# Shaping a helical minibinder against integration host factor subunit alpha

A phenylalanine projected from a strand of integration host factor subunit alpha and met a cluster of side chains from the middle helix of a 79-residue minibinder. Around that ring lay a largely hydrophobic site bordered by charged residues. Every structure described here, and every gain, loss or tie in binding, was estimated by computation rather than measured.

Target sequence: MAITKADLVEMLHDRIGFSKKEARELVETSLNEIRLALANGEEVKLSGFGKFELRDKPPRPGRNPKTGEEVTITARRVVNFRPSQVLKARVNGERTE

Starting binder sequence: MVFKRLMAMRELAEMAYNIEEPGQFLLLSTLFFLLKRKVEEEIDEYSEEEQKEIRRKLREAESLMRRAMLKFDEIQKNQ

Predicted starting complex, target first:
Amino acid sequence: MAITKADLVEMLHDRIGFSKKEARELVETSLNEIRLALANGEEVKLSGFGKFELRDKPPRPGRNPKTGEEVTITARRVVNFRPSQVLKARVNGERTE
Amino acid sequence: MVFKRLMAMRELAEMAYNIEEPGQFLLLSTLFFLLKRKVEEEIDEYSEEEQKEIRRKLREAESLMRRAMLKFDEIQKNQ
């Protein structure tokens, strides 16, 4: 089952205790950051953990498996995730003095 | 307020561990790191003892999210 925006707002409000207004703002801010990064063709980097990369896939021929008829698979933007080195994140946390 | 954010961070990391869909994982991860940023902006306002507890809870939540990110990467490679 997919997690919806409403599910996240409900979790933040009902289980954590954020007001409905605060919960909506947190979720909408997250969506805006994703939208802005995608609009700029930018990666979303999470320091110490990894980065989300965008890949543009061109249109290509495909086939309808039910009819065998050739169809066009349209261009699309796909999100990939690449983790950072775990050691670097651990060293960063272990060197707190 | 900071402890609400820490609780949310842990819950988001636990939810992210079970996510295979890239858009949903990105949403949960982004929300997690927005909350982390807010905690880091406020932490100096707390006593030294509270700061120790906040940093411990941050490390715990980050460890959970790291495991979720590694599992997610593994799933993506098998697709």

The binder's first helix lay along target Met11, Arg15 and Ile16, its second ran between the target's helices and strands, and its third covered target Phe49, Phe81 and Pro83. All mutations were in the binder, and each variant was made from and compared with the best design so far, called the incumbent.

## The central helix and the loop before it

With arginine 37 to lysine, the binder was predicted to grip the target far worse. Arg37 had formed a salt bridge from the central helix to target Glu33, whereas the variant could not be placed reliably on the target. Lysine preserved the charge, so arginine's longer reach or broader hydrogen-bonding group probably mattered.

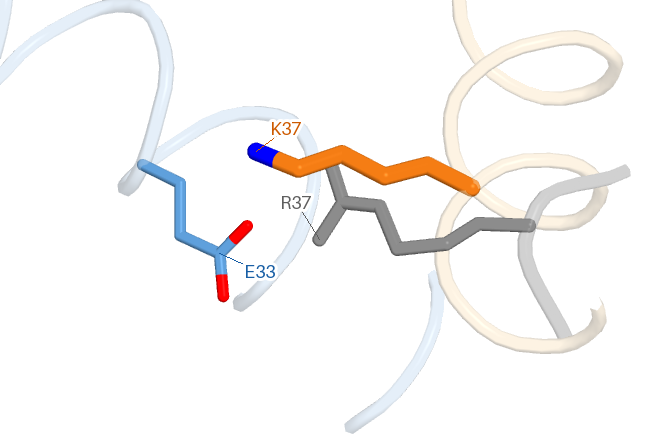
Arginine 37 to lysine is shown beside target Glu33, with the old side chain gray, the new one orange and the target residue blue. Each close-up shows one of several predicted models, with close polar atoms joined by dashes; the text counts only contacts that most of the models share.

When alanine 8 to serine, glutamine 24 to tyrosine and leucine 26 to phenylalanine were combined, predicted binding went down sharply. Ala8, in the first helix, had touched target Ile16. In the central helix, Gln24 had hydrogen-bonded to the backbone of target Ile3, and Leu26 had nestled among target Ile34, Val44 and Phe52. No dependable complex emerged. The new rings may have crowded the interface, but no single mutation could be blamed.

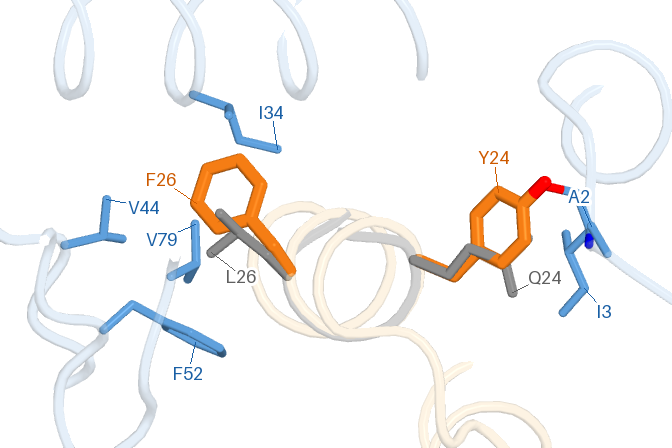
Leucine 26 to phenylalanine and glutamine 24 to tyrosine are overlaid on the earlier pose, near target Ala2, Ile3, Ile34, Val44 and Phe52.

Modeling suggested that isoleucine 19 to leucine, phenylalanine 33 to aspartate and phenylalanine 72 to arginine greatly loosened binding. The loop residue Ile19 had rested on target Ile3, Phe33 of the central helix on target Leu46 and Phe49, and Phe72 of the third helix on target Phe81. The variant's position was uncertain. Charges are costly to bury against nonpolar surfaces, although the loop mutation could also have contributed.

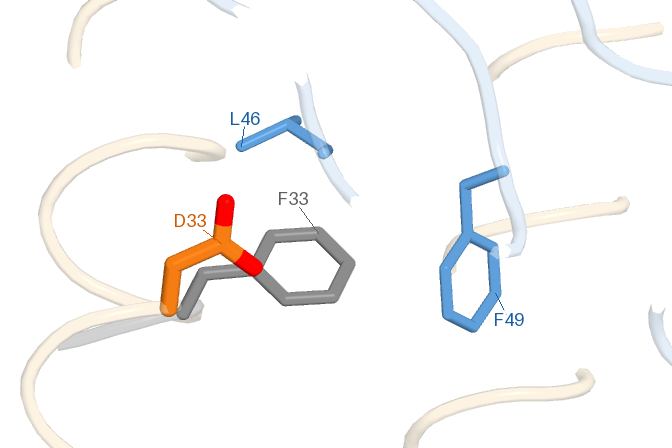
Phenylalanine 33 to aspartate is overlaid on the earlier pose beside target Leu46 and Phe49.

Once isoleucine 19 to methionine was tried alone, binding was expected to fall far below the incumbent's. The original residue's contact with target Ile3 gave way to a model with no trustworthy binding arrangement. Both side chains were hydrophobic, which suggested that the loop benefited from isoleucine's compact shape, branched close to the backbone. The starting design remained the incumbent.

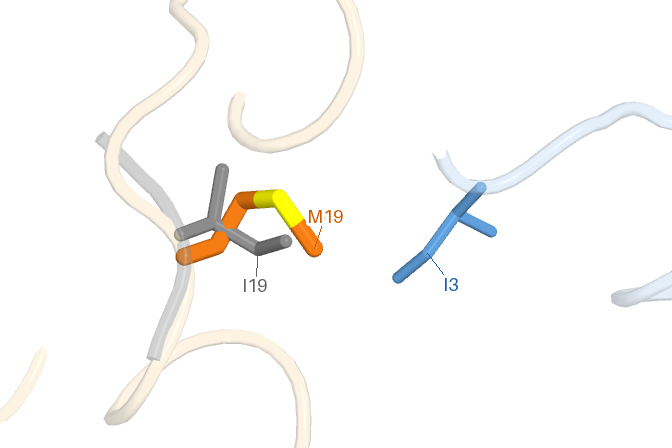
Isoleucine 19 to methionine is superimposed on the earlier pose next to target Ile3.

## The tip of the third helix

For asparagine 78 to histidine, the predicted call was better binding, and this variant became the incumbent. Neither residue kept steady contact with the target. Elsewhere, binder Leu26 gained packing against target Val79, while binder Met69 lost it against target Leu46. These distant shifts did not clearly explain the gain.

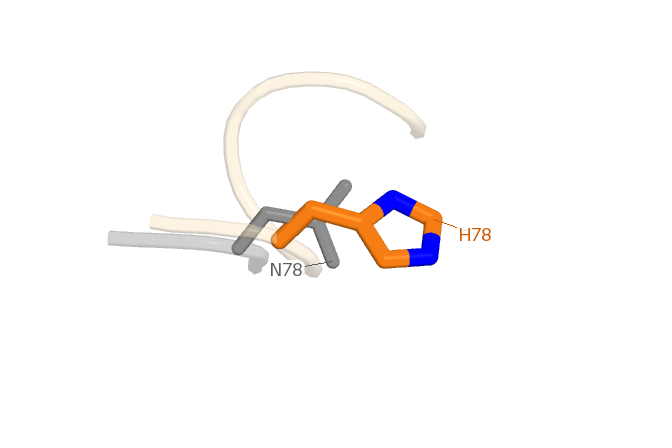
Asparagine 78 to histidine is shown with no target residue close enough to draw.

## The nonpolar core and its margins

With leucine 26 to tyrosine, the binder's modeled grip was far worse. In the incumbent, Leu26 was enclosed by target Ile34, Val44, Phe52, Leu54 and Val79, but the variant found no convincing fit. A rigid ring tipped with a hydroxyl was plausibly too large or too polar for this pocket.

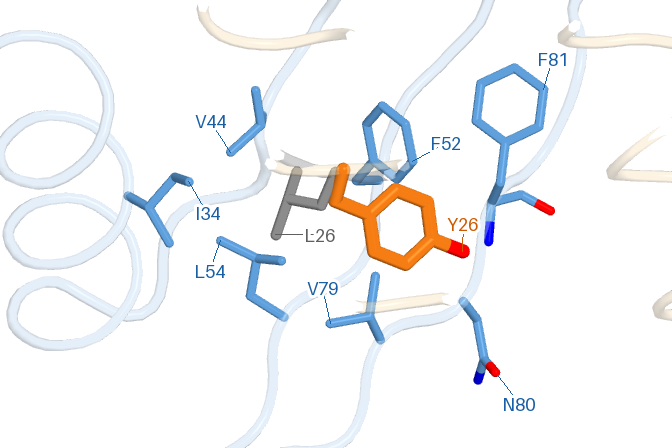
Leucine 26 to tyrosine is overlaid on the earlier pose among target Ile34, Val44, Phe52, Leu54 and Val79.

When glutamine 24 to isoleucine, leucine 28 to glycine and serine 29 to methionine were made together, computed binding dropped steeply. Gln24 had lain against target Ala2 and Ile3, Leu28 against target Leu8, and Ser29 against target Phe52. The new contacts could not be established. Glycine removed a packing side chain and may have weakened the helix, but its effect was inseparable from the others.

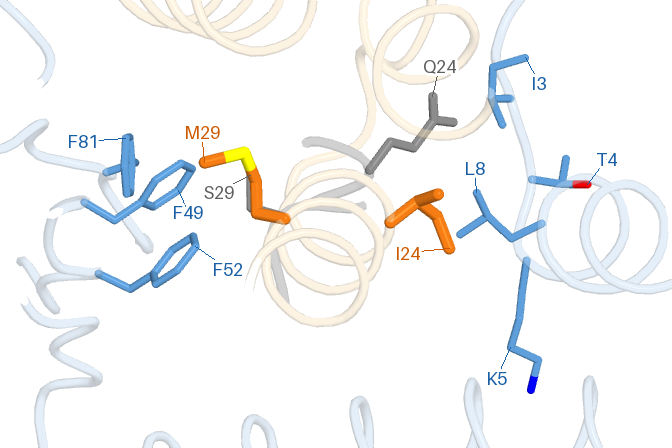
Glutamine 24 to isoleucine and serine 29 to methionine are shown with target Ile3, Leu8, Phe49, Phe52 and Phe81.

The calculation suggested that leucine 27 to phenylalanine made binding much looser. Leu27 had fitted against Leu8 and Leu31 on the target's helices, and the variant had no reliable placement. The space between those helices probably suited a branched aliphatic group better than a broad, flat ring.

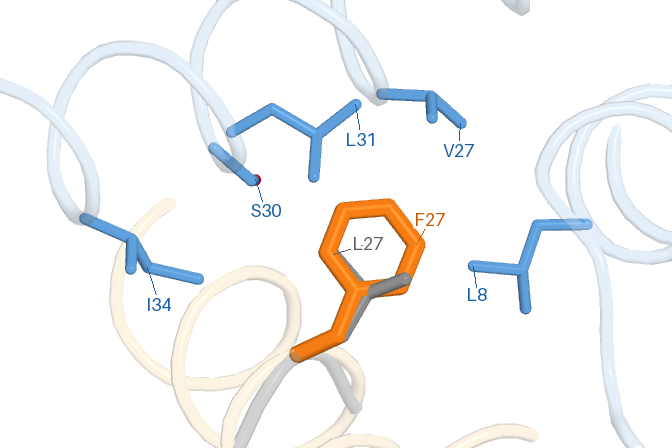
Leucine 27 to phenylalanine is superimposed on the earlier pose among target Leu8, Val27, Ser30, Leu31 and Ile34.

Once glutamine 24 to glutamate, leucine 34 to glutamine and leucine 70 to lysine were introduced, binding was expected to stay about level with the incumbent's. Glu24 kept the packing against target Ala2 and Ile3 and added hydrogen bonds to their backbones. Gln34 still touched target Leu26 and Thr29, and hydrogen-bonded to that leucine's backbone and to target Ser30. On the third helix, Lys70 retained contact with target Val91 but lost target Leu87 and Lys88. New polar contacts may have offset lost packing, and the mutations were not carried forward.

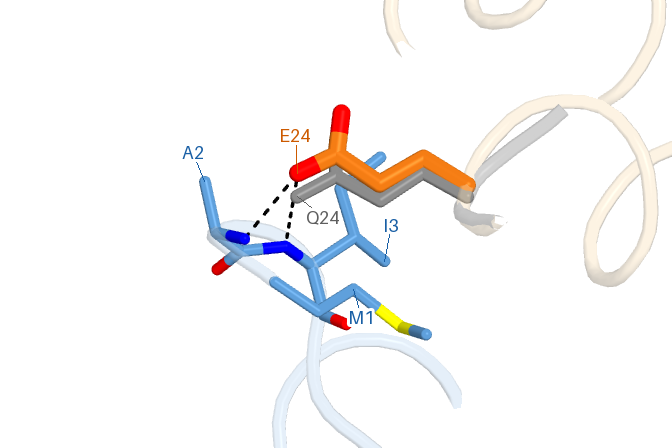
Glutamine 24 to glutamate is shown beside target Met1, Ala2 and Ile3.

With leucine 28 to tyrosine, the binder was predicted to hold the target much more weakly. Leu28 had leaned on target Leu8, and no credible complex was obtained after its replacement. Together with the earlier glycine-containing variant, this was consistent with a preference for a medium-sized nonpolar side chain.

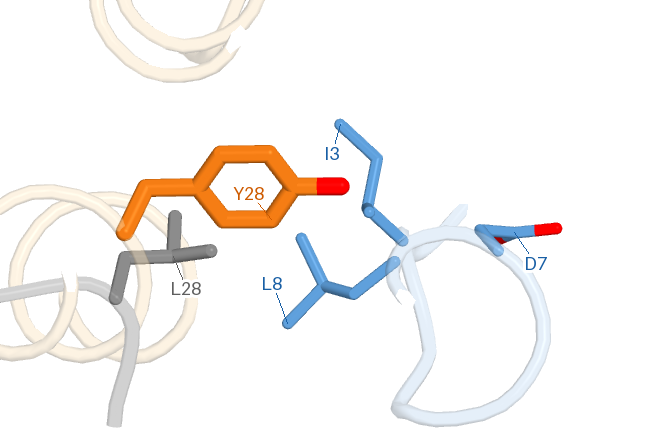
Leucine 28 to tyrosine is shown near target Ile3, Asp7 and Leu8.

## The target's strands and the binder's outer helices

When methionine 7 to arginine, phenylalanine 33 to methionine and aspartate 73 to tyrosine were combined, predicted binding went up, and all three entered the incumbent. In the first helix, Arg7 preserved the contact with target Ile16 and added a hydrogen bond to its backbone. Met33 covered target Leu46 and Phe49, as the ring had, and also reached target Ser47. In the third helix, Tyr73 replaced aspartate against target Pro83, whose ring is a natural partner for an aromatic face. Each was a plausible contributor, but none was tested alone.

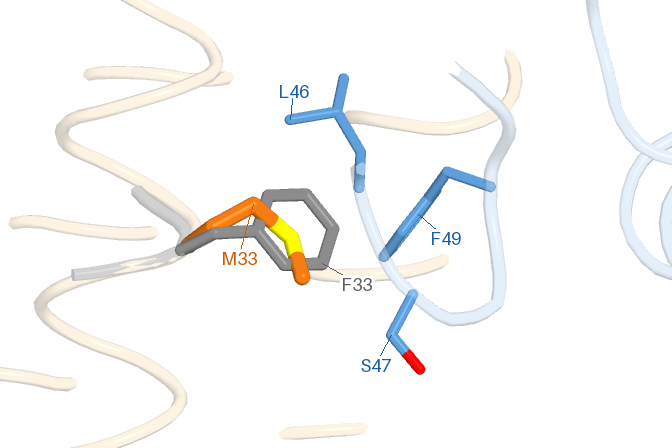
Phenylalanine 33 to methionine is shown against target Leu46, Ser47 and Phe49.

The modeled complex suggested that lysine 36 to arginine left binding essentially unchanged. This central-helix position exchanged packing against target Phe49 for a hydrogen bond to the backbone of target Ser47. The trade appeared roughly even, and the incumbent kept its lysine.

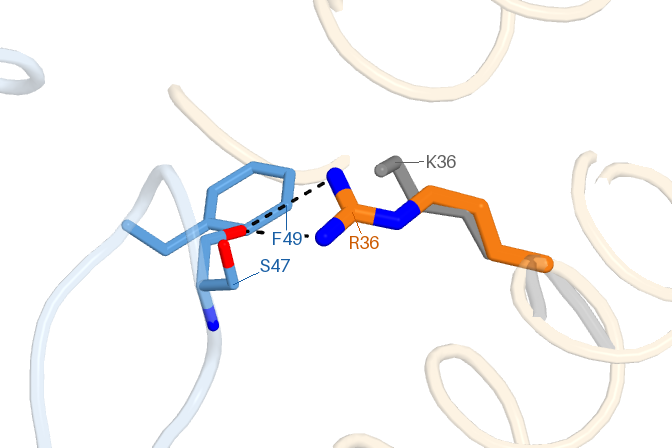
Lysine 36 to arginine is shown with target Ser47 and Phe49.

Once leucine 26 to tyrosine was tried in the updated incumbent, binding was expected to decrease, though less severely than before. This time Tyr26 retained leucine's contacts with target Ile34, Val44 and Phe52 and added target Val79. Among other shifts, however, binder Pro22 lost contact with target Val79, and binder Met33 with target Ser47. The larger ring seemed to fit only by disturbing the surrounding interface, so leucine stayed.

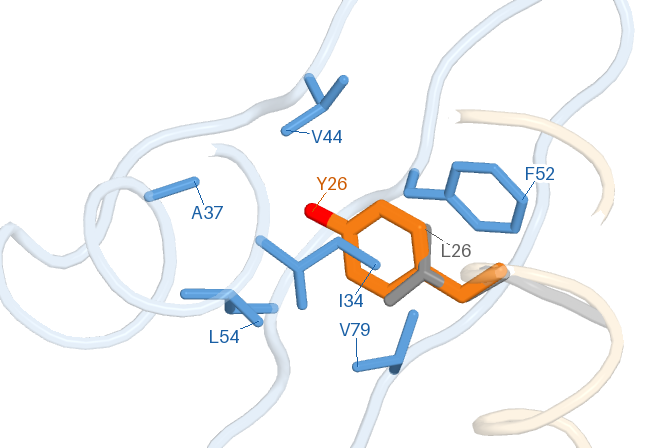
Leucine 26 to tyrosine is shown among target Ile34, Ala37, Val44, Phe52, Leu54 and Val79.

For lysine 4 to isoleucine, glutamine 24 to threonine and methionine 69 to tryptophan, the computed verdict was far worse binding. Lys4, in the first helix, had hydrogen-bonded to the backbone of target Gly17, and Gln24 to that of target Ile3. Met69, in the third helix, had rested against target Phe49 and Phe81. The variant lacked a well-defined position. Shorter side chains may have forfeited the hydrogen bonds, or tryptophan may have crowded the target's rings.

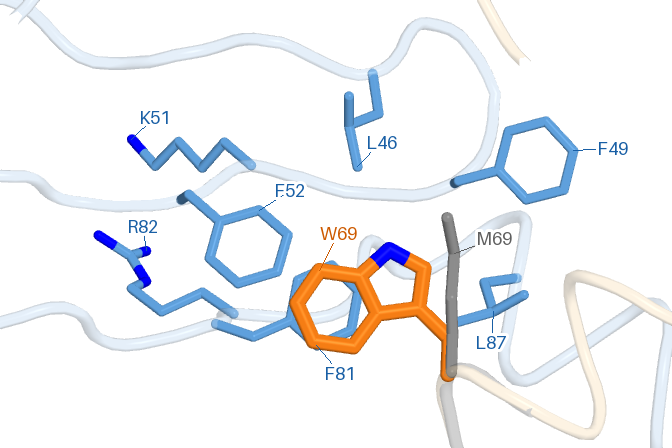
Methionine 69 to tryptophan is overlaid on the earlier pose near target Leu46, Phe49, Phe52, Phe81 and Leu87.

With phenylalanine 25 to methionine and leucine 70 to methionine, the binder was predicted to grip better, and both mutations were kept. Met25 maintained the central helix's contact with target Phe52. Leu70 had touched target Leu87 and Val91, and Met70 extended that patch to target Pro83 and Lys88. A longer, flexible chain may have followed this surface more closely, although the credit belonged to the pair.

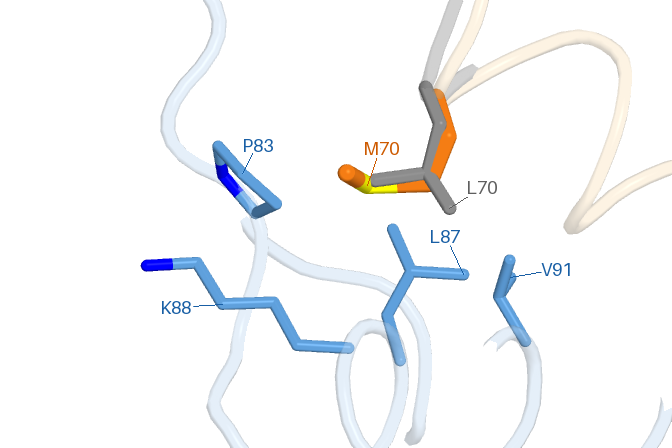
Leucine 70 to methionine is shown against target Pro83, Leu87, Lys88 and Val91.

When lysine 4 to valine, glutamine 24 to isoleucine and leucine 26 to tryptophan were made together, predicted binding fell a long way. Valine and isoleucine lacked the polar side chains of the residues that had bonded to target Gly17 and Ile3, while tryptophan brought great bulk to leucine's place among target Ile34, Val44 and Phe52. Any of these could have been responsible, and the model was too uncertain to show new contacts.

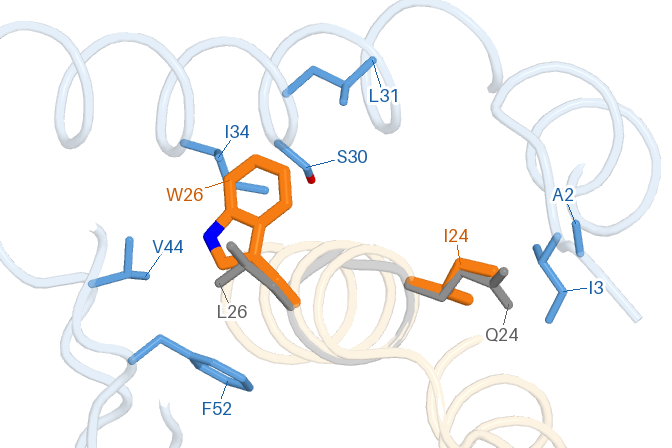
Leucine 26 to tryptophan and glutamine 24 to isoleucine are overlaid on the earlier pose near target Ala2, Ile3, Ile34, Val44 and Phe52.

## The whole interface

The best design carried asparagine 78 to histidine, methionine 7 to arginine, phenylalanine 33 to methionine, aspartate 73 to tyrosine, phenylalanine 25 to methionine and leucine 70 to methionine. It was predicted to bind far better than the starting design, and its interface was modeled with confidence.

Final binder sequence: MVFKRLRAMRELAEMAYNIEEPGQMLLLSTLFMLLKRKVEEEIDEYSEEEQKEIRRKLREAESLMRRAMMKFYEIQKHQ

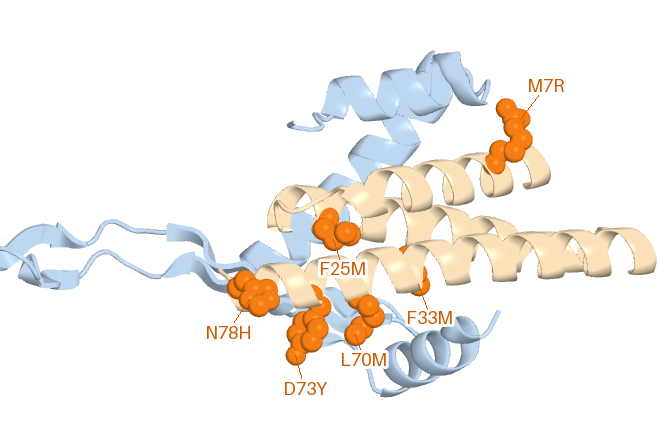
The final complex is shown with the target pale blue, the binder pale orange and the side chains that differ from the start as orange spheres.

The predictions favored a binder with an aliphatic center: leucine at position 26 in the pocket beside target Phe52, leucines at 27 and 28 against target Leu8, and isoleucine at 19 against target Ile3. Around it, they favored arginine at 37 opposite target Glu33, and were consistent with long polar side chains at 4, 7 and 24 that could reach the target's backbone. Flexible methionines at 25, 33 and 70 and tyrosine at 73 suited the adjoining nonpolar surfaces, although that evidence came only from combined mutations. Histidine at 78 was favored for no evident reason.

The clearest things to avoid, by these predictions, were aromatic rings at binder positions 26, 27 and 28, and the seemingly mild substitutions of lysine at 37 and methionine at 19. Charges at 33 and 72 and nonpolar residues at 4 and 24 were also suspect, though never tested in isolation.